# Editing a minibinder against a secreted Legionellales protein

This site asks a helical binder to fit a surface made mostly of loops, where aromatic rings sit beside acidic side chains and exposed backbone. The chemical problem is to cover the rings without leaving buried polar groups short of hydrogen bonds. The target is a secreted protein from Legionellales, or possibly one domain of it. Structures and outcomes here are all computed, so read every binding effect as a prediction.

Target sequence: MKLKSLLFVCCLGLLTSAFAENRHFHPQANNPTAKAADAKSAAKSAKLPGYCEIEIINSSYDNVRVYGIFDDGTTLTPFNIYRYEGPHYVDLFYYGYCHAGMNLYIDTFSGYRIYSGYTYVNHTVQIVPYLTNKAKVEITAK

Starting minibinder, 77 residues: VHPFNIDDPEQARRLSKFMLELIKNPDDPGLKDRLAATMSPEDREHFLFQAEFREEYLRSGGDKEAALAAVERARAQ

This is the structural model for those sequences.
Amino acid sequence: MKLKSLLFVCCLGLLTSAFAENRHFHPQANNPTAKAADAKSAAKSAKLPGYCEIEIINSSYDNVRVYGIFDDGTTLTPFNIYRYEGPHYVDLFYYGYCHAGMNLYIDTFSGYRIYSGYTYVNHTVQIVPYLTNKAKVEITAK
Amino acid sequence: VHPFNIDDPEQARRLSKFMLELIKNPDDPGLKDRLAATMSPEDREHFLFQAEFREEYLRSGGDKEAALAAVERARAQ
Repeated sequence: MKLKSLLFVCCLGLLTSAFAENRHFHPQANNPTAKAADAKSAAKSAKLPGYCEIEIINSSYDNVRVYGIFDDGTTLTPFNIYRYEGPHYVDLFYYGYCHAGMNLYIDTFSGYRIYSGYTYVNHTVQIVPYLTNKAKVEITAK
Repeated sequence: VHPFNIDDPEQARRLSKFMLELIKNPDDPGLKDRLAATMSPEDREHFLFQAEFREEYLRSGGDKEAALAAVERARAQ
């Protein structure tokens, strides 16, 4: 009974981890100094009043992969946004303040670069259908 | 109005460059005031708010709520 309950909890943990994380952070987001990076510091982060993020919405019929470079040159860990997913967010709070933006690059799984540019904080990147089997990006301020 | 909601993208980018300069030079205590002196009054107000927020954020060990409350109290006079 107890071993089956433990296995059940492990399976639920695996099922929950199968859902894509929809918020993406700078590696140093919860570290006030770049040189003192520590995974333990993440638990103390409270929500900022207001926004400090880029919102990315895949409203196309294709899956996409997002790449980026933060203003300090750090590489964003690439992530996918599958069709019919909810919004994804890239948080721009790191080093104790809200950064102005970052370079983003968006590729479709069909192999096309549909976006490459500096994207300002508190803007929405919306991926929409374009022509029969393609997608394009539209940017709006939030 | 929330201090991190700067509507002008060029203003946001200018201020981010000044903030990075502060971060790169932590041992220069006069740098904040020297940078602020080069700015328009509008840019200066936003810059000083962000710099003061960061100071409180570091002092509190990464407490965003405490840092914001401290800066807002000081600004409410």

At the start, the binder's N-terminal loop lies against target L48, P49, G50 and C98. Its helix 1 meets target Y95, Y97, Y118 and Y120, while its helices 3 and 4 gather around target F93. Each mutant is made from the baseline, the best design so far. Edited positions always belong to the binder.

## F to Y at position 4, N to D at 5, L to N at 20, L to K at 58

Following these edits, the complex shows impaired predicted binding. In the baseline, binder F4 rests on target L48 and C98, and binder L58 on target P32, while binder N5 and L20 only graze the surface. Added polarity may spoil the packing, but the mutant has no reliable placement to inspect. The baseline stays.

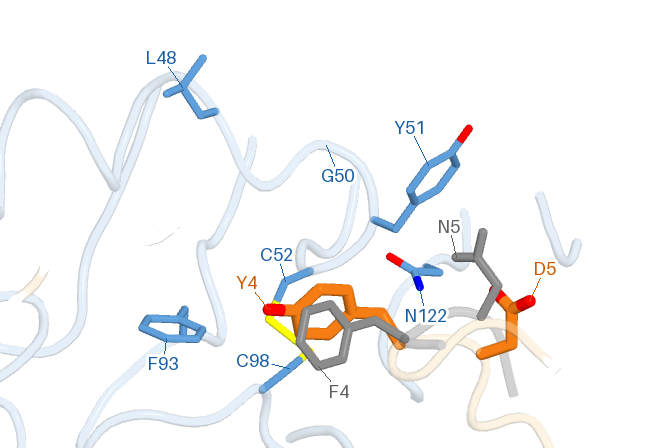
F to Y at position 4 and N to D at 5 near target L48, C98 and N122, with old side chains gray, new ones orange and target residues blue. The close-ups each come from a single predicted structure, whose polar contacts are dashed; the discussion ignores those that don't recur across predictions.

## R to H at position 13, R to K at 54, K to F at 64

This mutant is expected to bind more weakly than the baseline and is dropped. Before editing, binder R13 lies against target Y118, binder R54 hydrogen-bonds to the target Y95 backbone, and binder K64 bonds to target S45. Phenylalanine cannot make that last bond, though the mutant's position is too uncertain to identify a cause.

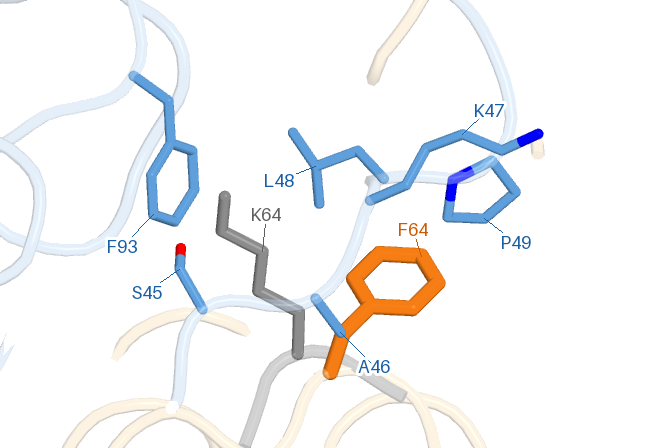
K to F at position 64, overlaid on the earlier pose near target S45, L48 and F93.

## I to Y at position 6

For the binder carrying this edit, predicted association is strongly favored over the baseline. I6, in the N-terminal loop, has no lasting target contact. Y6 packs against target C98 and V121 and hydrogen-bonds to the C98 backbone. Elsewhere, binder E10 gains a hydrogen bond to target Y120, and binder K64 loses its bond to target S45.

Tyrosine probably suits this spot because its ring reaches nonpolar surface while its hydroxyl can pair with exposed backbone. This mutant becomes the baseline.

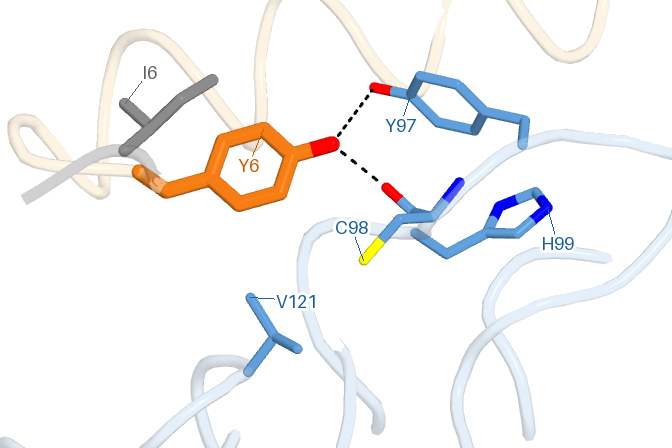
I to Y at position 6, beside target C98 and V121.

## A to R at position 12, S to A at 16, L to A at 20

Following these helix 1 edits, modeled binding is severely impaired, and none is kept. Binder A12 normally sits against target A100, binder S16 hydrogen-bonds to target D71, and binder L20 covers target D71, D72 and H99. No dependable complex emerges. Arginine may crowd a close fit, while the alanines remove a hydroxyl and packing surface.

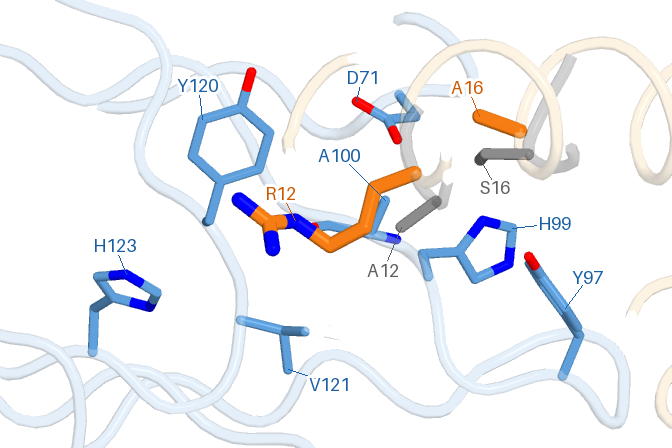
A to R at position 12 and S to A at 16, overlaid on the earlier pose near target D71 and A100.

## R to H at position 13, I to Q at 23, Q to R at 50, K to R at 64

The prediction for this mutant is much weaker binding, so the baseline holds. The edits touch several aromatic contacts: binder R13 with target Y118 and Y120, binder I23 with target Y95, and binder K64 with target F93. Binder Q50 also hydrogen-bonds to target Y97. Disturbing them together may be too much, but the mutant cannot be placed reliably.

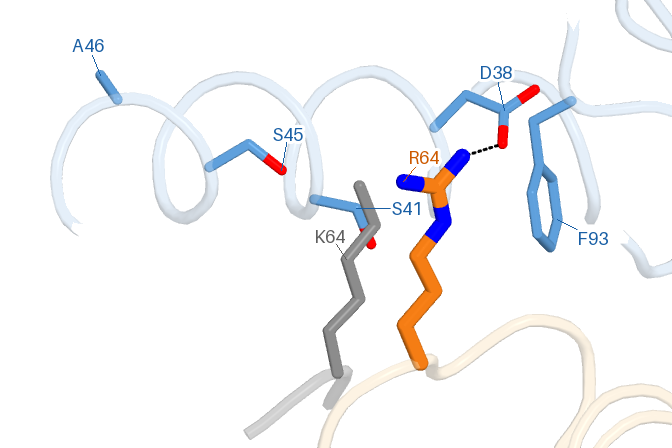
K to R at position 64, with target D38, A46 and F93.

## F to R at position 4, E to K at 10, F to Y at 53

With these edits, computed association is strongly disfavored, and the baseline stays. Binder F4 and F53 both pack against target F93 in the baseline, and binder E10 bonds to target Y120. The new contacts are unresolved. Plausible costs are placing a charge in the nonpolar patch around position 4 and removing the hydrogen-bond acceptor at 10.

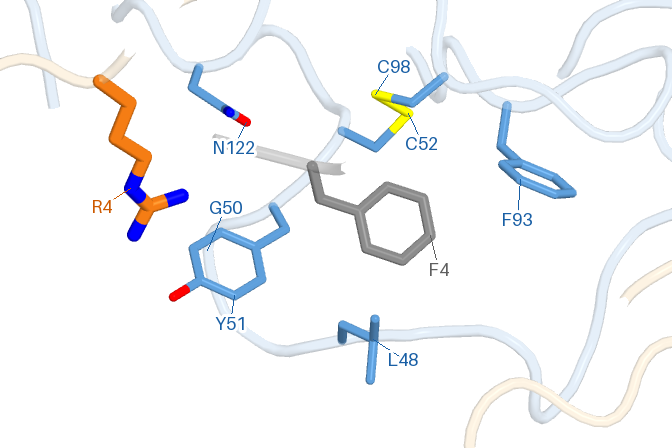
F to R at position 4, overlaid on the earlier pose near target L48, F93 and C98.

## F to W at position 4, Y to W at 6, E to A at 10, R to L at 54

Following these edits, the complex shows poorer predicted binding. The binder shifts, with its W4 still on target F93 and C98. Binder W6 keeps target V121 but loses the bond to the C98 backbone. Binder A10 gives up target Y120, and binder L54 loses the bonds to the target P32 and Y95 backbones.

Binder L20 also leaves target D71, D72 and H99. New packing by binder I23 and L68 apparently cannot offset these losses, and the edits are discarded.

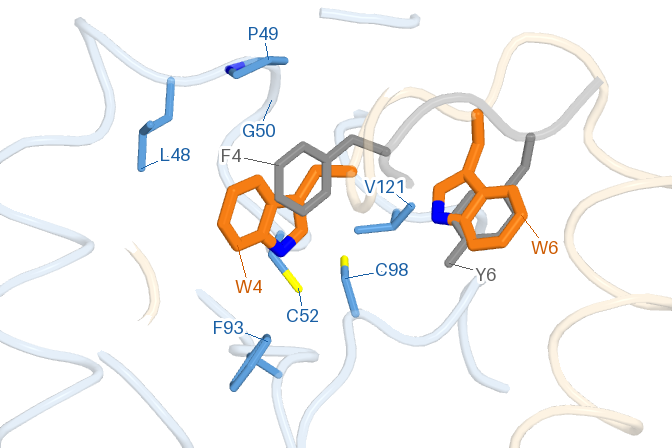
F to W at position 4 and Y to W at 6, with target C52, F93, C98 and V121.

## A to V at position 51

This mutant is expected to bind on par with the baseline. Neither side chain at this helix 3 position keeps contact with the target, which probably explains why the extra bulk matters little. The baseline retains alanine.

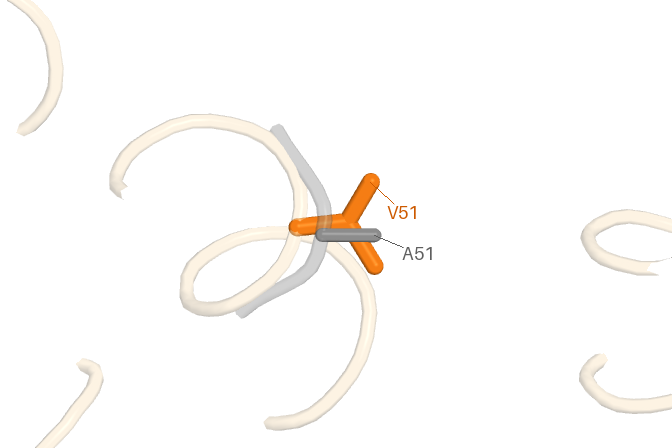
A to V at position 51, with no target residue near enough to draw.

## L to F at position 15, R to V at 54, Y to T at 57

For this binder, predicted association is heavily disfavored, and the edits are dropped. Binder L15 only brushes target Y97, but binder R54 bonds to target backbone and binder Y57 covers target F93 and G96. The mutant finds no convincing placement. Short, beta-branched valine and threonine may fail to reach the target loop and may also unsettle helix 3.

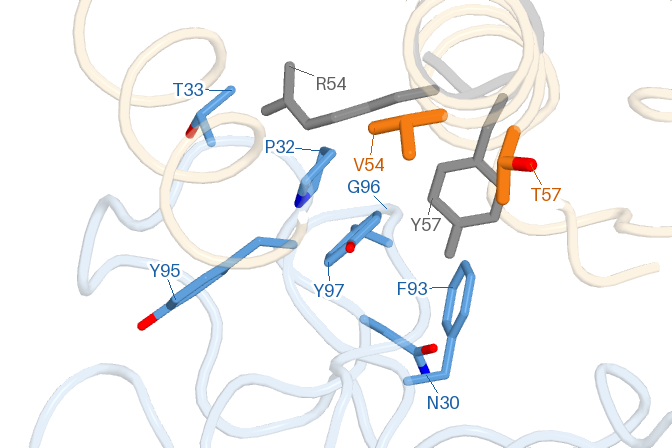
R to V at position 54 and Y to T at 57, overlaid on the earlier pose near target F93, Y95 and G96.

## S to D at position 16, Q to M at 50, A to V at 51, L to M at 68

Following these edits, the complex shows improved predicted binding. Where binder S16 bonds only to target D71, D16 nestles among target D71, Y97, H99 and A100 in a shifted pose. It hydrogen-bonds to target Y97, H99 and the A100 backbone, which may outweigh repulsion from the nearby target D71.

Binder M50 keeps the packing on target Y97 without glutamine's hydrogen bond, binder M68 newly reaches target L48, and binder V51 stays out of contact. Position 16 changes most visibly, but its effect is not isolated. All four edits enter the baseline.

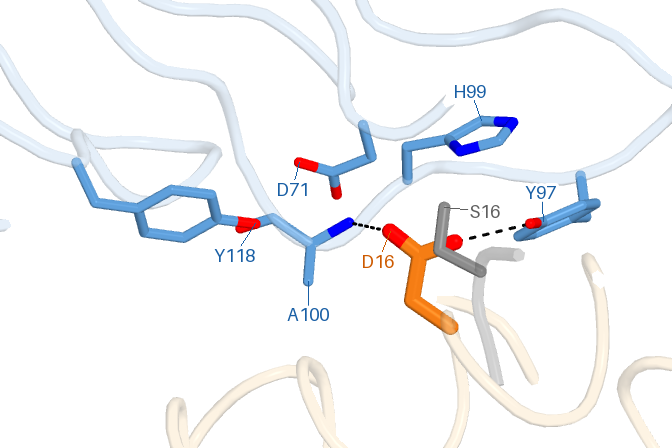
S to D at position 16, among target D71, Y97, H99 and A100.

## P to L at position 9, D to A at 16, Y to R at 57

This mutant is predicted to bind far more weakly than the baseline and is set aside. Alanine cannot make the side-chain hydrogen bonds of binder D16. The packing of binder P9 on target Y120 and of binder Y57 on target F93 may also suffer. Without a trustworthy pose, these remain inferences.

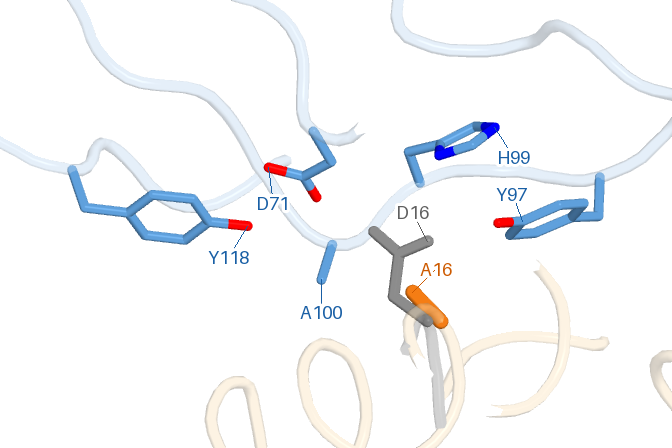
D to A at position 16, overlaid on the earlier pose near target Y97, H99 and A100.

## Q to R at position 11, D to H at 16, L to E at 48, F to W at 49

For the binder carrying these edits, modeled association is strongly disfavored, so the baseline stands. The pose shifts, and binder H16 bonds to target Y97 and the D71 backbone but loses the bonds to target H99 and A100. Removing the like-charge pairing brings no net benefit here, suggesting that a compact carboxylate fits better. The other positions lack steady target contacts, though they could affect the fold.

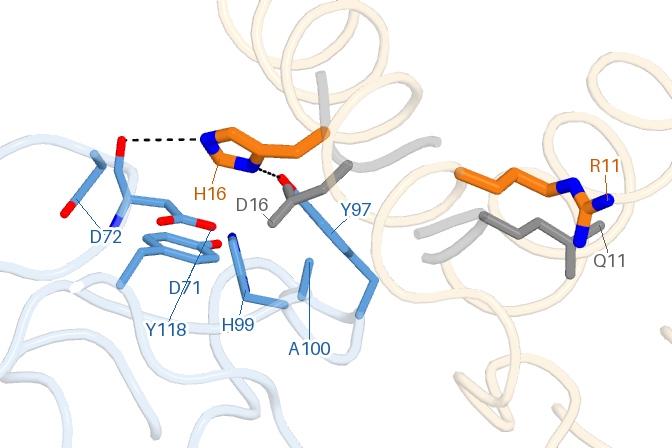
D to H at position 16 and Q to R at 11, with target D71, Y97 and H99.

## Q to R at position 11, F to R at 18, A to L at 36

Following these edits in helices 1 and 2, predicted binding improves. None of these residues holds a target contact before or after, so direct contacts do not explain the gain. Elsewhere, binder Y6 adds packing against target P49, G50 and N122, while binder I23 leaves target Y95, hinting at an indirect adjustment. All three edits carry forward.

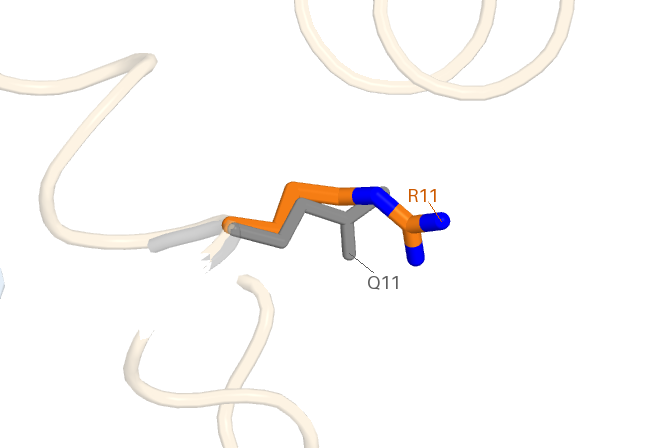
Q to R at position 11, with no target residue within drawing range.

## H to Q at position 2, R to E at 54, E to D at 65

This mutant is expected to show much weaker binding and is not kept. It adopts a different pose, with binder Q2 off target P49. Binder E54 still bonds to the target Y95 backbone but packs on Y95 instead of G96. Binder D65 trades packing on target A46 for a hydrogen bond to S45. The charge reversal at 54 may contribute to the rearrangement.

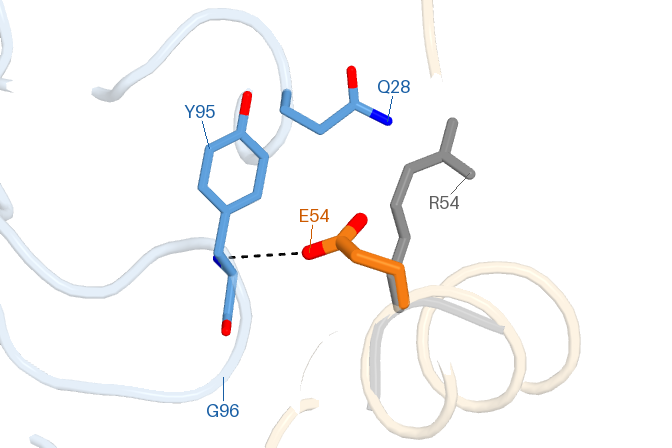
R to E at position 54 near target Q28, Y95 and G96, with the old binder overlaid on the new pose.

## E to Y at position 65

With this helix 4 edit, predicted association is disfavored relative to the baseline. Binder E65 rests on target A46, whereas Y65 meets target S41 and L48, and binder K64 gains a salt bridge to target D38. These new contacts do not explain the decline, a reminder that a busier interface need not be a better one. Glutamate stays.

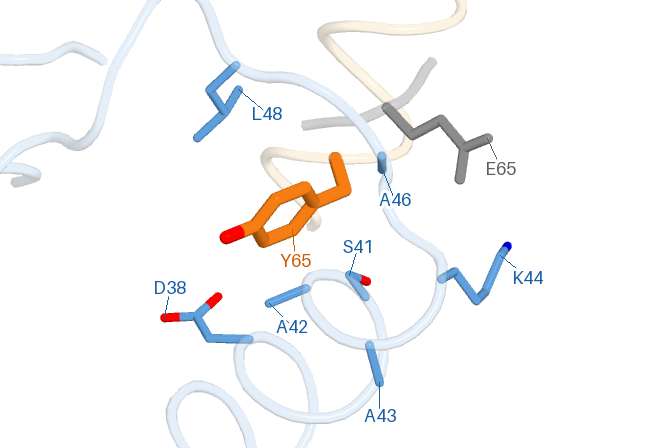
E to Y at position 65, with target D38, S41, A46 and L48.

## M to H at position 68

Following this edit, computed binding is essentially unchanged. In the current baseline, binder M68 lies against target P49, and histidine does the same. Either side chain seems able to supply that contact. The baseline keeps methionine.

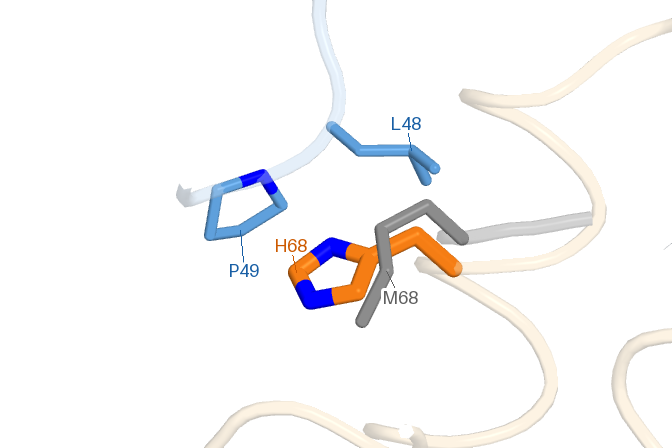
M to H at position 68, beside target L48 and P49.

## F to I at position 4, R to H at 13, M to S at 50

This mutant is predicted to bind far more weakly, and the baseline holds. Each smaller side chain loses an aromatic partner: target F93 for binder I4, target Y120 for binder H13, and target Y97 for binder S50. The pose shifts, and binder H2 and Y6 both leave target P49. Reduced reach is a plausible shared cause, although no edit can be singled out.

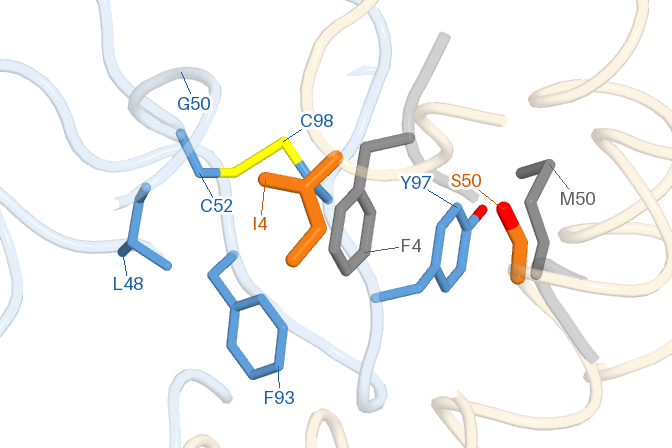
F to I at position 4 and M to S at 50, with target F93, Y97 and C98.

## The final design and what this target wants

The best design is the baseline formed by adding R11, R18 and L36 to the earlier Y6, D16, M50, V51 and M68. Its predicted binding is far better than that of the starting design, and its interface is modeled with confidence.

Final sequence: VHPFNYDDPERARRLDKRMLELIKNPDDPGLKDRLLATMSPEDREHFLFMVEFREEYLRSGGDKEAAMAAVERARAQ

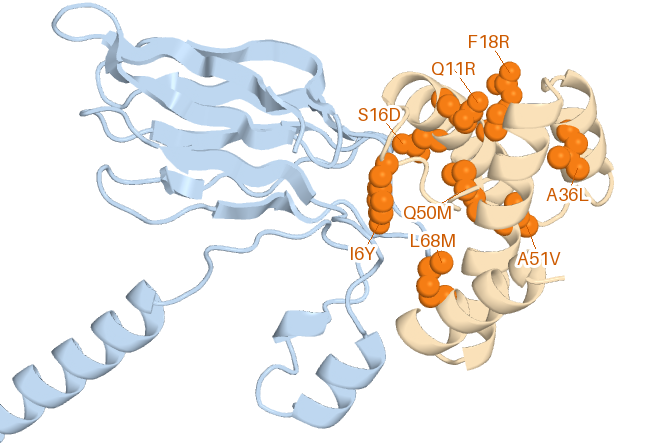
The final complex, with the target pale blue, the binder pale orange and side chains that differ from the start as orange spheres.

The predictions favor aromatic side chains in the binder's N-terminal loop. Tyrosine at position 6 has the clearest support, since it gives a large gain alone, and it ends up packed against target P49 through C52, C98 and N122. Beside it, binder F4 covers target F93 and C98.

On helix 1, they favor a small residue at 12, a hydrogen-bond acceptor at 10 for target Y120, and a long arginine at 13 across target Y118 and Y120. Aspartate suits position 16, where it bonds to target Y97 and the A100 backbone. Hydrophobic binder residues at 19, 23 and 50 surround target Y97, with binder L20 covering target Y95 and H99. On helix 3, the favored design keeps rings at 53 and 57 against target F93 and arginine at 54 for the target Y95 backbone. These preferences rest on contacts and grouped edits, so they are less certain.

The predictions argue against shortening the side chains that reach the target's rings, trading hydrogen bonds for bulk, reversing the charge at 10 or 54, or placing tyrosine at 65. Positions 51 and 68 tolerate the edits tried, and residues with no target contact can still influence the modeled fit.